The target is an anti-anti-sigma regulatory factor (anti-sigma factor antagonist) from Micromonospora.

Target sequence: MTPPPPPRRLALVEVRIDEDDLHQLRETRACLDRLLALRPGRVEVDLSGCRRLDLAALHLLRDVHRRLAEVRAVLAVRAADPEVRRSLRAAGLEPSLPAPADQEGRVR

Starting nanobody, numbered sequentially rather than by an antibody scheme: QVQLVESGGGLVQPGGSLRLSCAASGIIISINTSGWYRQAPGKQRELVARSTPGGSTEYADSVKGRFTISRDNDKSTVYLQMNSLKPEDTAVYYCNIELGFPGSSLQVNSWGQGTQVTVSS

Predicted structure:
Amino acid sequence: MTPPPPPRRLALVEVRIDEDDLHQLRETRACLDRLLALRPGRVEVDLSGCRRLDLAALHLLRDVHRRLAEVRAVLAVRAADPEVRRSLRAAGLEPSLPAPADQEGRVR
Amino acid sequence: QVQLVESGGGLVQPGGSLRLSCAASGIIISINTSGWYRQAPGKQRELVARSTPGGSTEYADSVKGRFTISRDNDKSTVYLQMNSLKPEDTAVYYCNIELGFPGSSLQVNSWGQGTQVTVSS
């Protein structure tokens, strides 16, 4: 017997961001703002299509990270390119461990 | 405000039925592909049923003939009708919806929290 679930926020939102999206930062920010308004518990940003992140992109990601933390939600960032991963670490945005090896059913 | 709400899970005897719902209310949506996945303890999440906007459906072999995915004409709700349930169907069932936002090329997949389905005597 399972009780009716309480009202739910989105548990997980996966967003793929390519370099073209980062070149259109105003639109990308607007979309992320709308996604955060959905009150997700966890947002995973996939940057596997990116080979570098400029400062504006890093500031956007840090802003998203802060806003999620304020409501006790989680930002996880995935990246494959070594330079992108280094930039994320330098900005305090620890990239997720390589998802295939680390994701043995640990997704919340 | 938009919510993705899964409902309809529960405990049921073998041979019973359940209907799962997944509603994505409050968005102006371009819902592309939607589906249901499940994950049993110790197993990987697997596709159960998928539906495209064009009406194509795909089912895991283990559920063909017993489960039916459908969409409401209101375009915000996806259903999974589960008939002739077996203990092997016990799992957490997750709704997945690909969302489109006007004016954006961002690819967004949303997942619900999951709803437990338990089939036991």

All structures and binding outcomes here are computed, not measured.

## F101W, S104L and N109V

Is this CDR3 variant a predicted improvement or a regression from the starting design, our reference?

Result: A regression.

In the reference, Phe101 rests on the target's helical Arg34 and Leu35, Ser104 grazes target Cys31, and Asn109 makes a backbone hydrogen bond with target Glu14. The variant has no reliable pose. Extra bulk may crowd the helix, but no single replacement can be blamed.

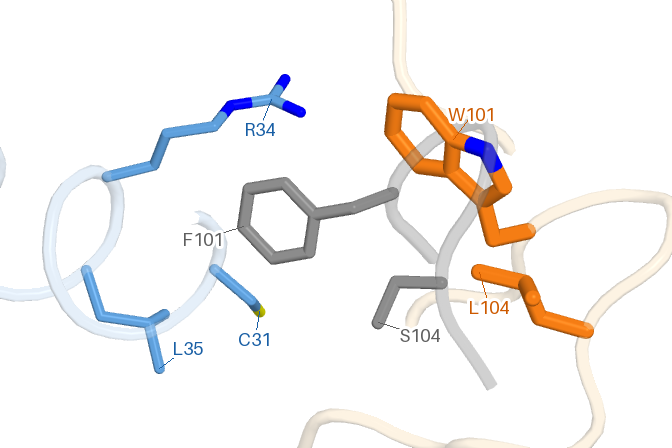
F101W and S104L overlaid on the reference pose near target Cys31, Arg34 and Leu35, with old side chains gray, new ones orange and target residues blue. In every panel, a dashed line is a polar contact in that particular model; the text follows the consensus of the predictions, so the two can differ.

## F101G, L106F and S110D

Do these replacements improve predicted affinity?

Result: No, it drops sharply.

Glycine removes the ring at binder position 101. Phenylalanine enlarges Leu106, which nestles against target Val15, Asp21 and Cys31, and aspartate puts charge where Ser110 meets target Leu10. Any of these could disturb the packing, and the model cannot place the variant with confidence.

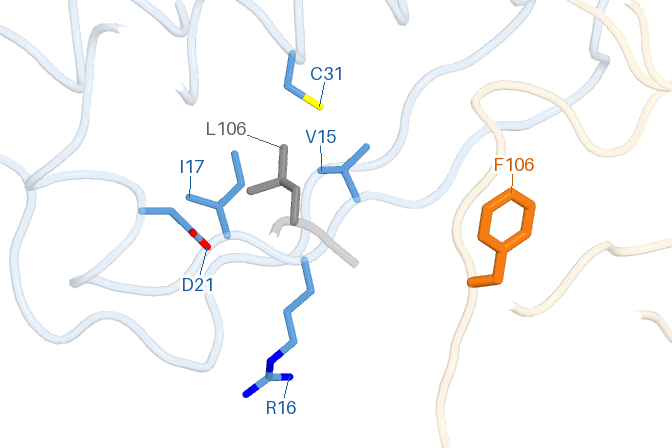
L106F overlaid on the reference pose near target Val15, Asp21 and Cys31.

## G103N, L106P and N109E

Does this variant model as a stronger binder, a weaker binder or no change?

Result: A weaker binder.

Binder Gly103 only brushes target Glu27, while Leu106 and Asn109 make firmer contacts. Proline restricts the loop's backbone, and glutamate brings negative charge near target Glu14. Both are plausible liabilities, though the uncertain pose leaves the cause open.

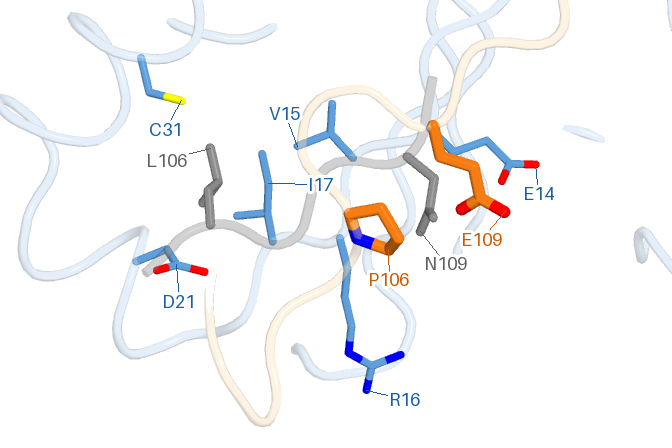
L106P and N109E overlaid on the reference pose near target Glu14, Val15, Asp21 and Cys31.

## S110E

Can the S110E variant out-bind the reference in the prediction?

Result: No, it falls short.

This replacement alone leaves the pose unresolved. The binder's small Ser110 lies against target Leu10, and a longer, charged side chain probably sits poorly beside that nonpolar residue.

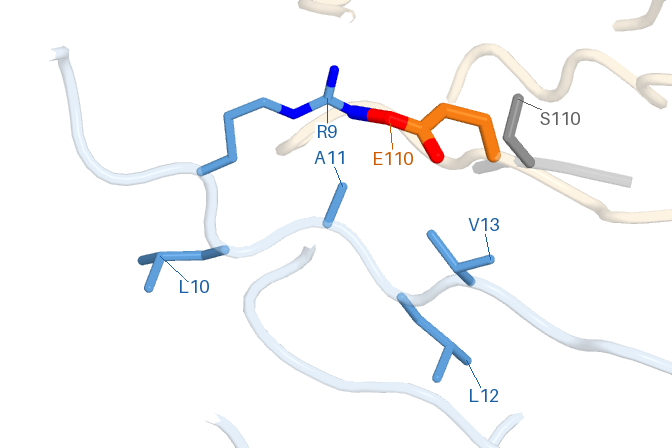
S110E near target Leu10, Ala11 and Leu12.

## L106Y

Is modelled complex formation favored or disfavored by L106Y?

Result: Disfavored.

Binder Leu106 fits between Val15 on a target strand and Asp21 and Cys31 on its helices. With tyrosine, no dependable pose emerges. The rigid, hydroxyl-tipped ring may be too large for that space.

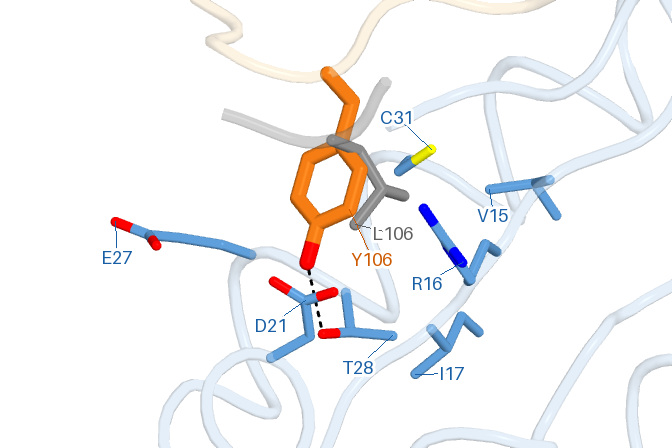
L106Y among target Val15, Ile17, Asp21 and Cys31.

## L106E, N109Y and S110D

Which is predicted to bind more strongly, this variant or the reference?

Result: The reference.

Glutamate replaces the binder's Leu106 beside the target's acidic Asp21, tyrosine adds bulk opposite target Glu14, and aspartate adds charge by target Leu10. Repulsion and lost hydrophobic packing are reasonable suspects, but there is no trustworthy pose to check.

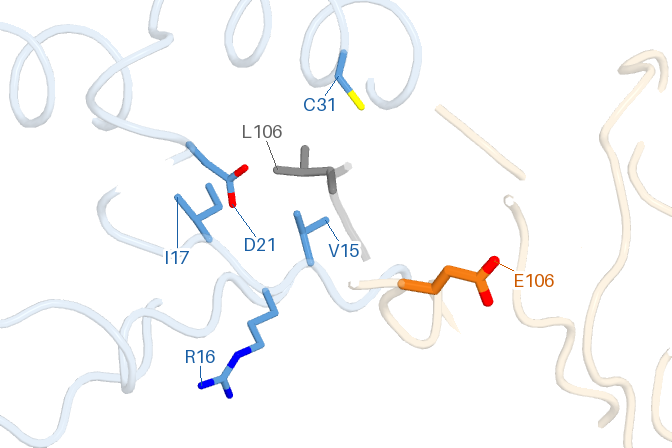
L106E overlaid on the reference pose near target Val15, Asp21 and Cys31.

## F101W, P102E and L106G

Should we expect an improvement or a regression in binding from this CDR3 variant?

Result: A regression.

Binder Pro102 has only a glancing contact with target Arg34. Glutamate could in principle pair with that arginine, but the variant also enlarges Phe101 and strips away the Leu106 side chain. Its placement is uncertain, and the effects cannot be separated.

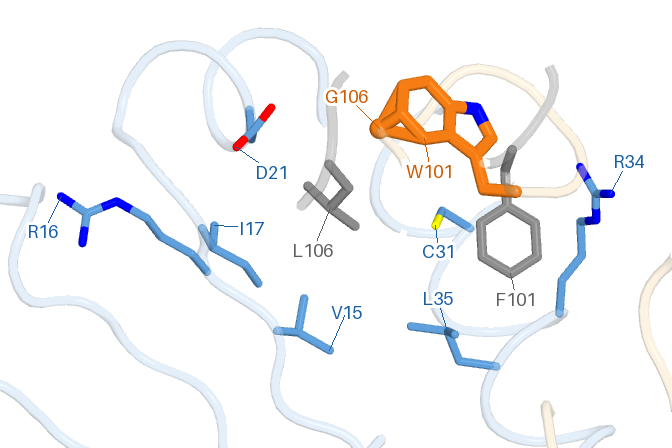
F101W and L106G overlaid on the reference pose near target Val15, Cys31, Arg34 and Leu35.

## V108Y

Does V108Y raise the computed affinity?

Result: No, it drops.

Binder Val108 lightly touches target Val13, Glu14 and Leu35, where strand meets helix. Light contact need not mean much spare room: the variant lacks a reliable pose, suggesting that tyrosine overfills the gap.

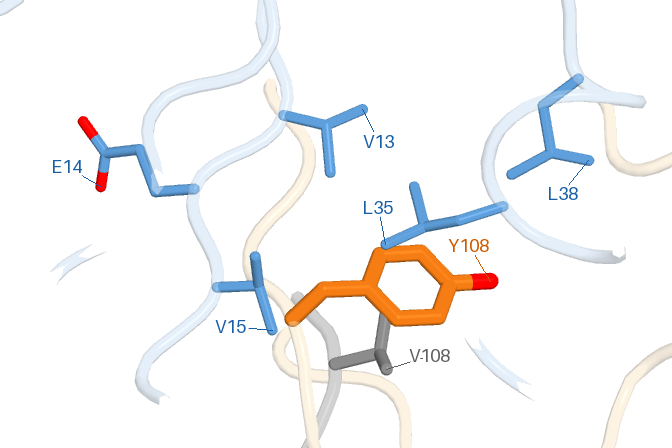
V108Y near target Val13, Glu14 and Leu35.

## Q107K

Is Q107K predicted to give a stronger binder, a weaker binder or no change?

Result: A much stronger binder.

Binder Gln107 packs against target Arg16 and hydrogen-bonds to it, backbone to backbone. Lysine keeps the bond but loses the packing. The binder's N-terminus also rearranges: Gln1 now touches target Leu10 while Leu4 no longer does, and Val2 gains packing and a backbone hydrogen bond with target Ala11.

Lysine makes no new contact itself, so the local chemistry does not explain a gain this large. Q107K is carried forward as the reference.

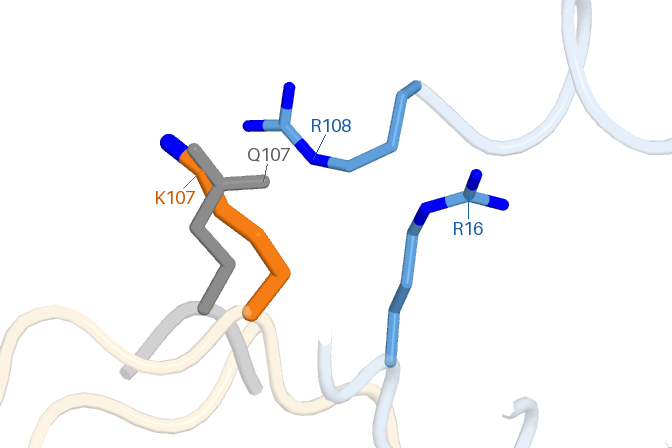
Q107K near target Arg16 and Arg108.

## S56I

Is the S56I variant expected to out-bind the reference?

Result: No, it ties.

Neither serine nor isoleucine at this CDR2 position keeps steady contact with the target. A salt bridge appears between binder Arg45 and target Glu14, without evident benefit. Ser56 stays.

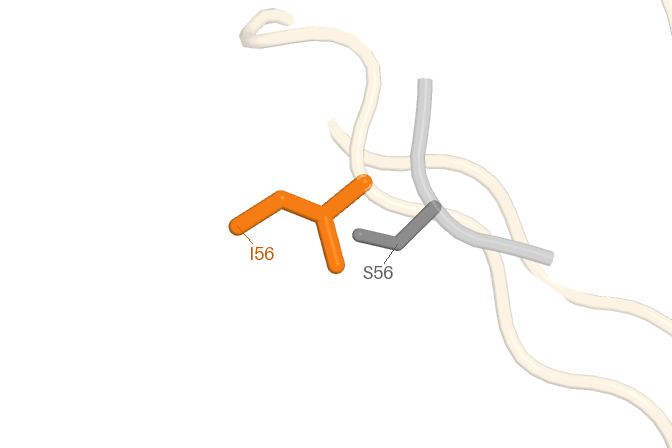
S56I, with no target residue close enough to draw.

## S34V, V108I and N109D

Do these replacements favor or disfavor the predicted complex?

Result: They favor it.

Binder position 34, in CDR1, has no steady target contact before or after. Ile108 packs against target Val15 and Leu35, as valine does in the reference, and may fill the space better. Asp109 keeps the backbone bond to target Glu14 and adds packing and a salt bridge with target Arg106. Binder Glu98 also pairs with that arginine, and binder Leu106 reaches target Leu32.

Charge pairing and snugger packing could both contribute, but no replacement is tested alone. All three join Q107K in the new reference.

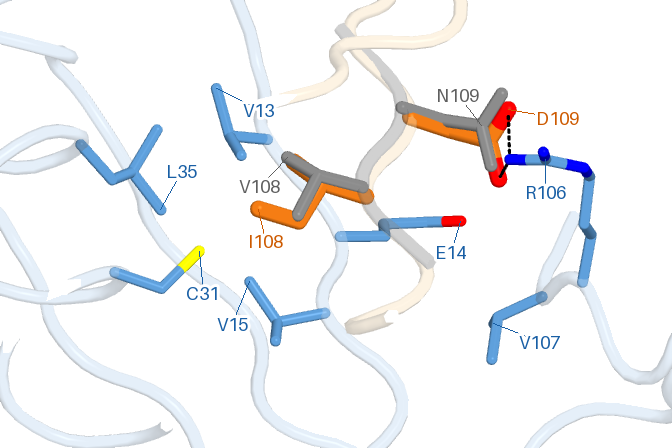
V108I and N109D near target Glu14, Val15, Leu35 and Arg106.

## F101Y

Which models as the stronger binder, F101Y or the reference?

Result: The reference.

Binder Phe101 now lies along target Cys31, Arg34, Leu35 and Leu38. Tyrosine keeps only Arg34, perhaps because its hydroxyl is unwelcome on this largely nonpolar helix face. The losses spread: binder Pro102 gives up its backbone hydrogen bond to target Arg34, binder Leu106 leaves target Leu32, and binder Glu98 stops packing against target Arg106.

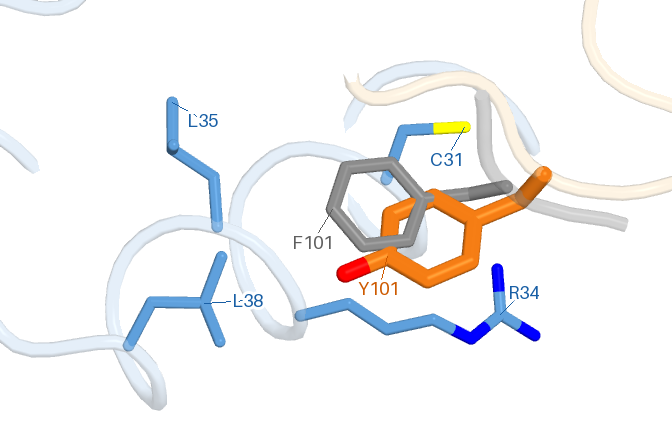
F101Y beside target Cys31, Arg34, Leu35 and Leu38.

## G26R, D109A and S110D

In predicted binding, is this variant an improvement or a regression?

Result: A large regression.

Arginine adds bulk where Gly26, in CDR1, skims target Leu38. Alanine cannot make Asp109's salt bridge to target Arg106. Aspartate replaces Ser110, now in light contact with target Leu12 and Val13. No convincing pose results. The acid at 110 is a suspect, given S110E, but the blame may be shared.

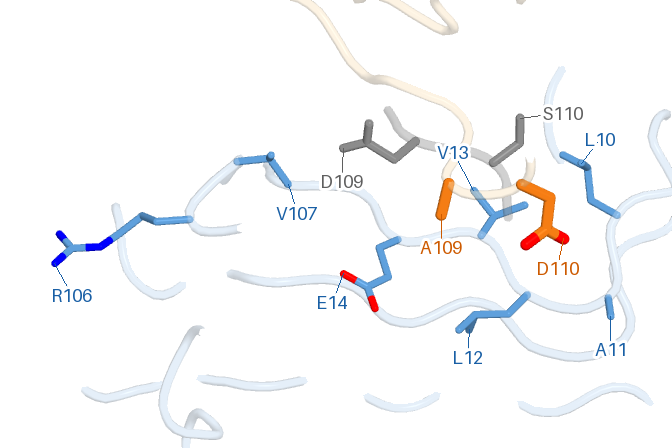
D109A and S110D near target Leu12, Val13, Glu14 and Arg106.

## E98Q

Does E98Q improve the modelled affinity?

Result: No, it holds steady.

Neutralizing this CDR3 glutamate removes its salt bridge to target Arg106, leaving only a faint contact. Binder Trp111 now packs against the arginine, which may compensate. This salt bridge looks dispensable, though the reference keeps Glu98.

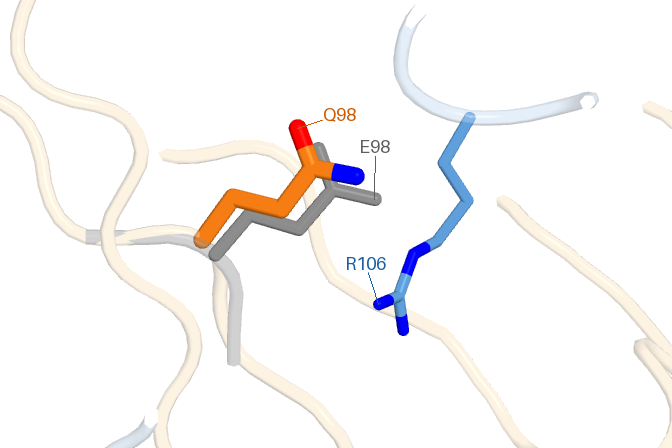
E98Q beside target Arg106.

## S56I on the updated reference

With S34V, V108I and N109D in place, does S56I predict stronger binding, weaker binding or no change?

Result: No change.

This CDR2 position again has no lasting target contact, so a larger hydrophobic side chain has nothing evident to offer. Ser56 stays.

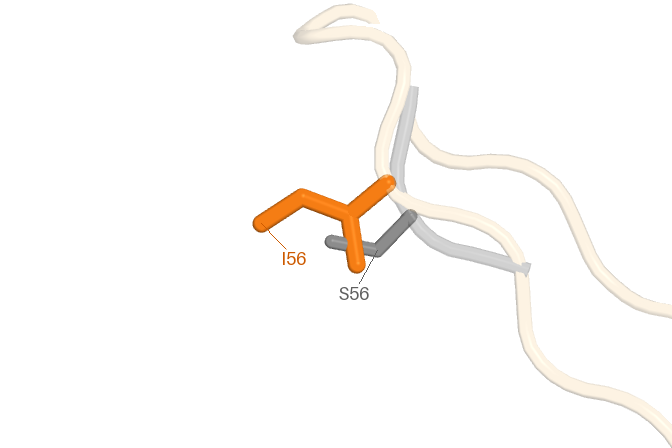
S56I, with no target residue near enough to show.

## L106V

Can the L106V variant out-bind the reference in the model?

Result: No, it ties.

Binder Leu106 touches target Val15, Ile17, Asp21, Thr28, Cys31 and Leu32. The shorter valine keeps only Asp21, Thr28 and Cys31, at no clear cost. The site seems to accept a smaller aliphatic side chain more readily than tyrosine, although tyrosine was tried on an earlier reference. Leucine is retained.

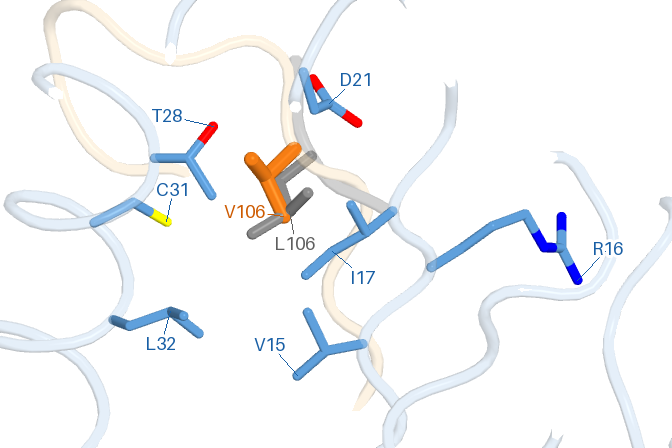
L106V near target Val15, Asp21, Thr28, Cys31 and Leu32.

## What the predictions favor

The best design carries S34V, Q107K, V108I and N109D. It has a confidently modelled interface and is predicted to bind far better than the start.

Final sequence: QVQLVESGGGLVQPGGSLRLSCAASGIIISINTVGWYRQAPGKQRELVARSTPGGSTEYADSVKGRFTISRDNDKSTVYLQMNSLKPEDTAVYYCNIELGFPGSSLKIDSWGQGTQVTVSS

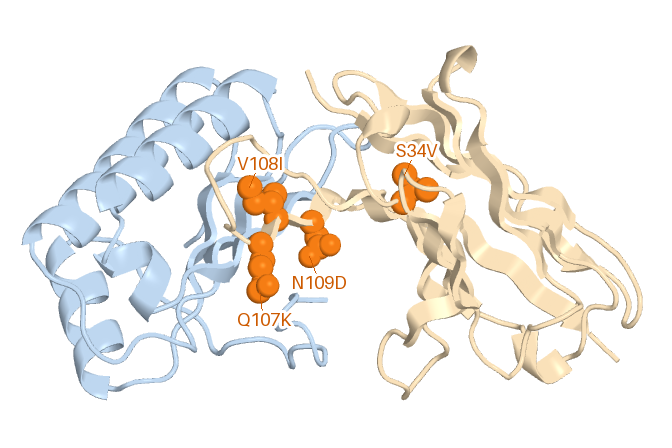
The final complex, with the target pale blue, the binder pale orange and the changed side chains as orange spheres.

The predictions favor a binder that runs along the target's strand, with positions 107, 109 and 111 making backbone hydrogen bonds to target Arg16, Glu14 and Leu12. Lysine at 107 is the only isolated gain, though its mechanism is unclear. Aspartate at 109 pairs with target Arg106, but its benefit is seen only in combination. The binder's N-terminus adds contacts around target Leu10, Ala11 and Leu38.

Against the target's helices, the models prefer nonpolar side chains of the right size: phenylalanine at binder position 101, leucine or valine at 106, and isoleucine or valine at 108. They argue against tyrosine at any of these, and against acidic residues at 110, where serine is the safer choice. Isoleucine at 56 and glutamine at 98 make little predicted difference.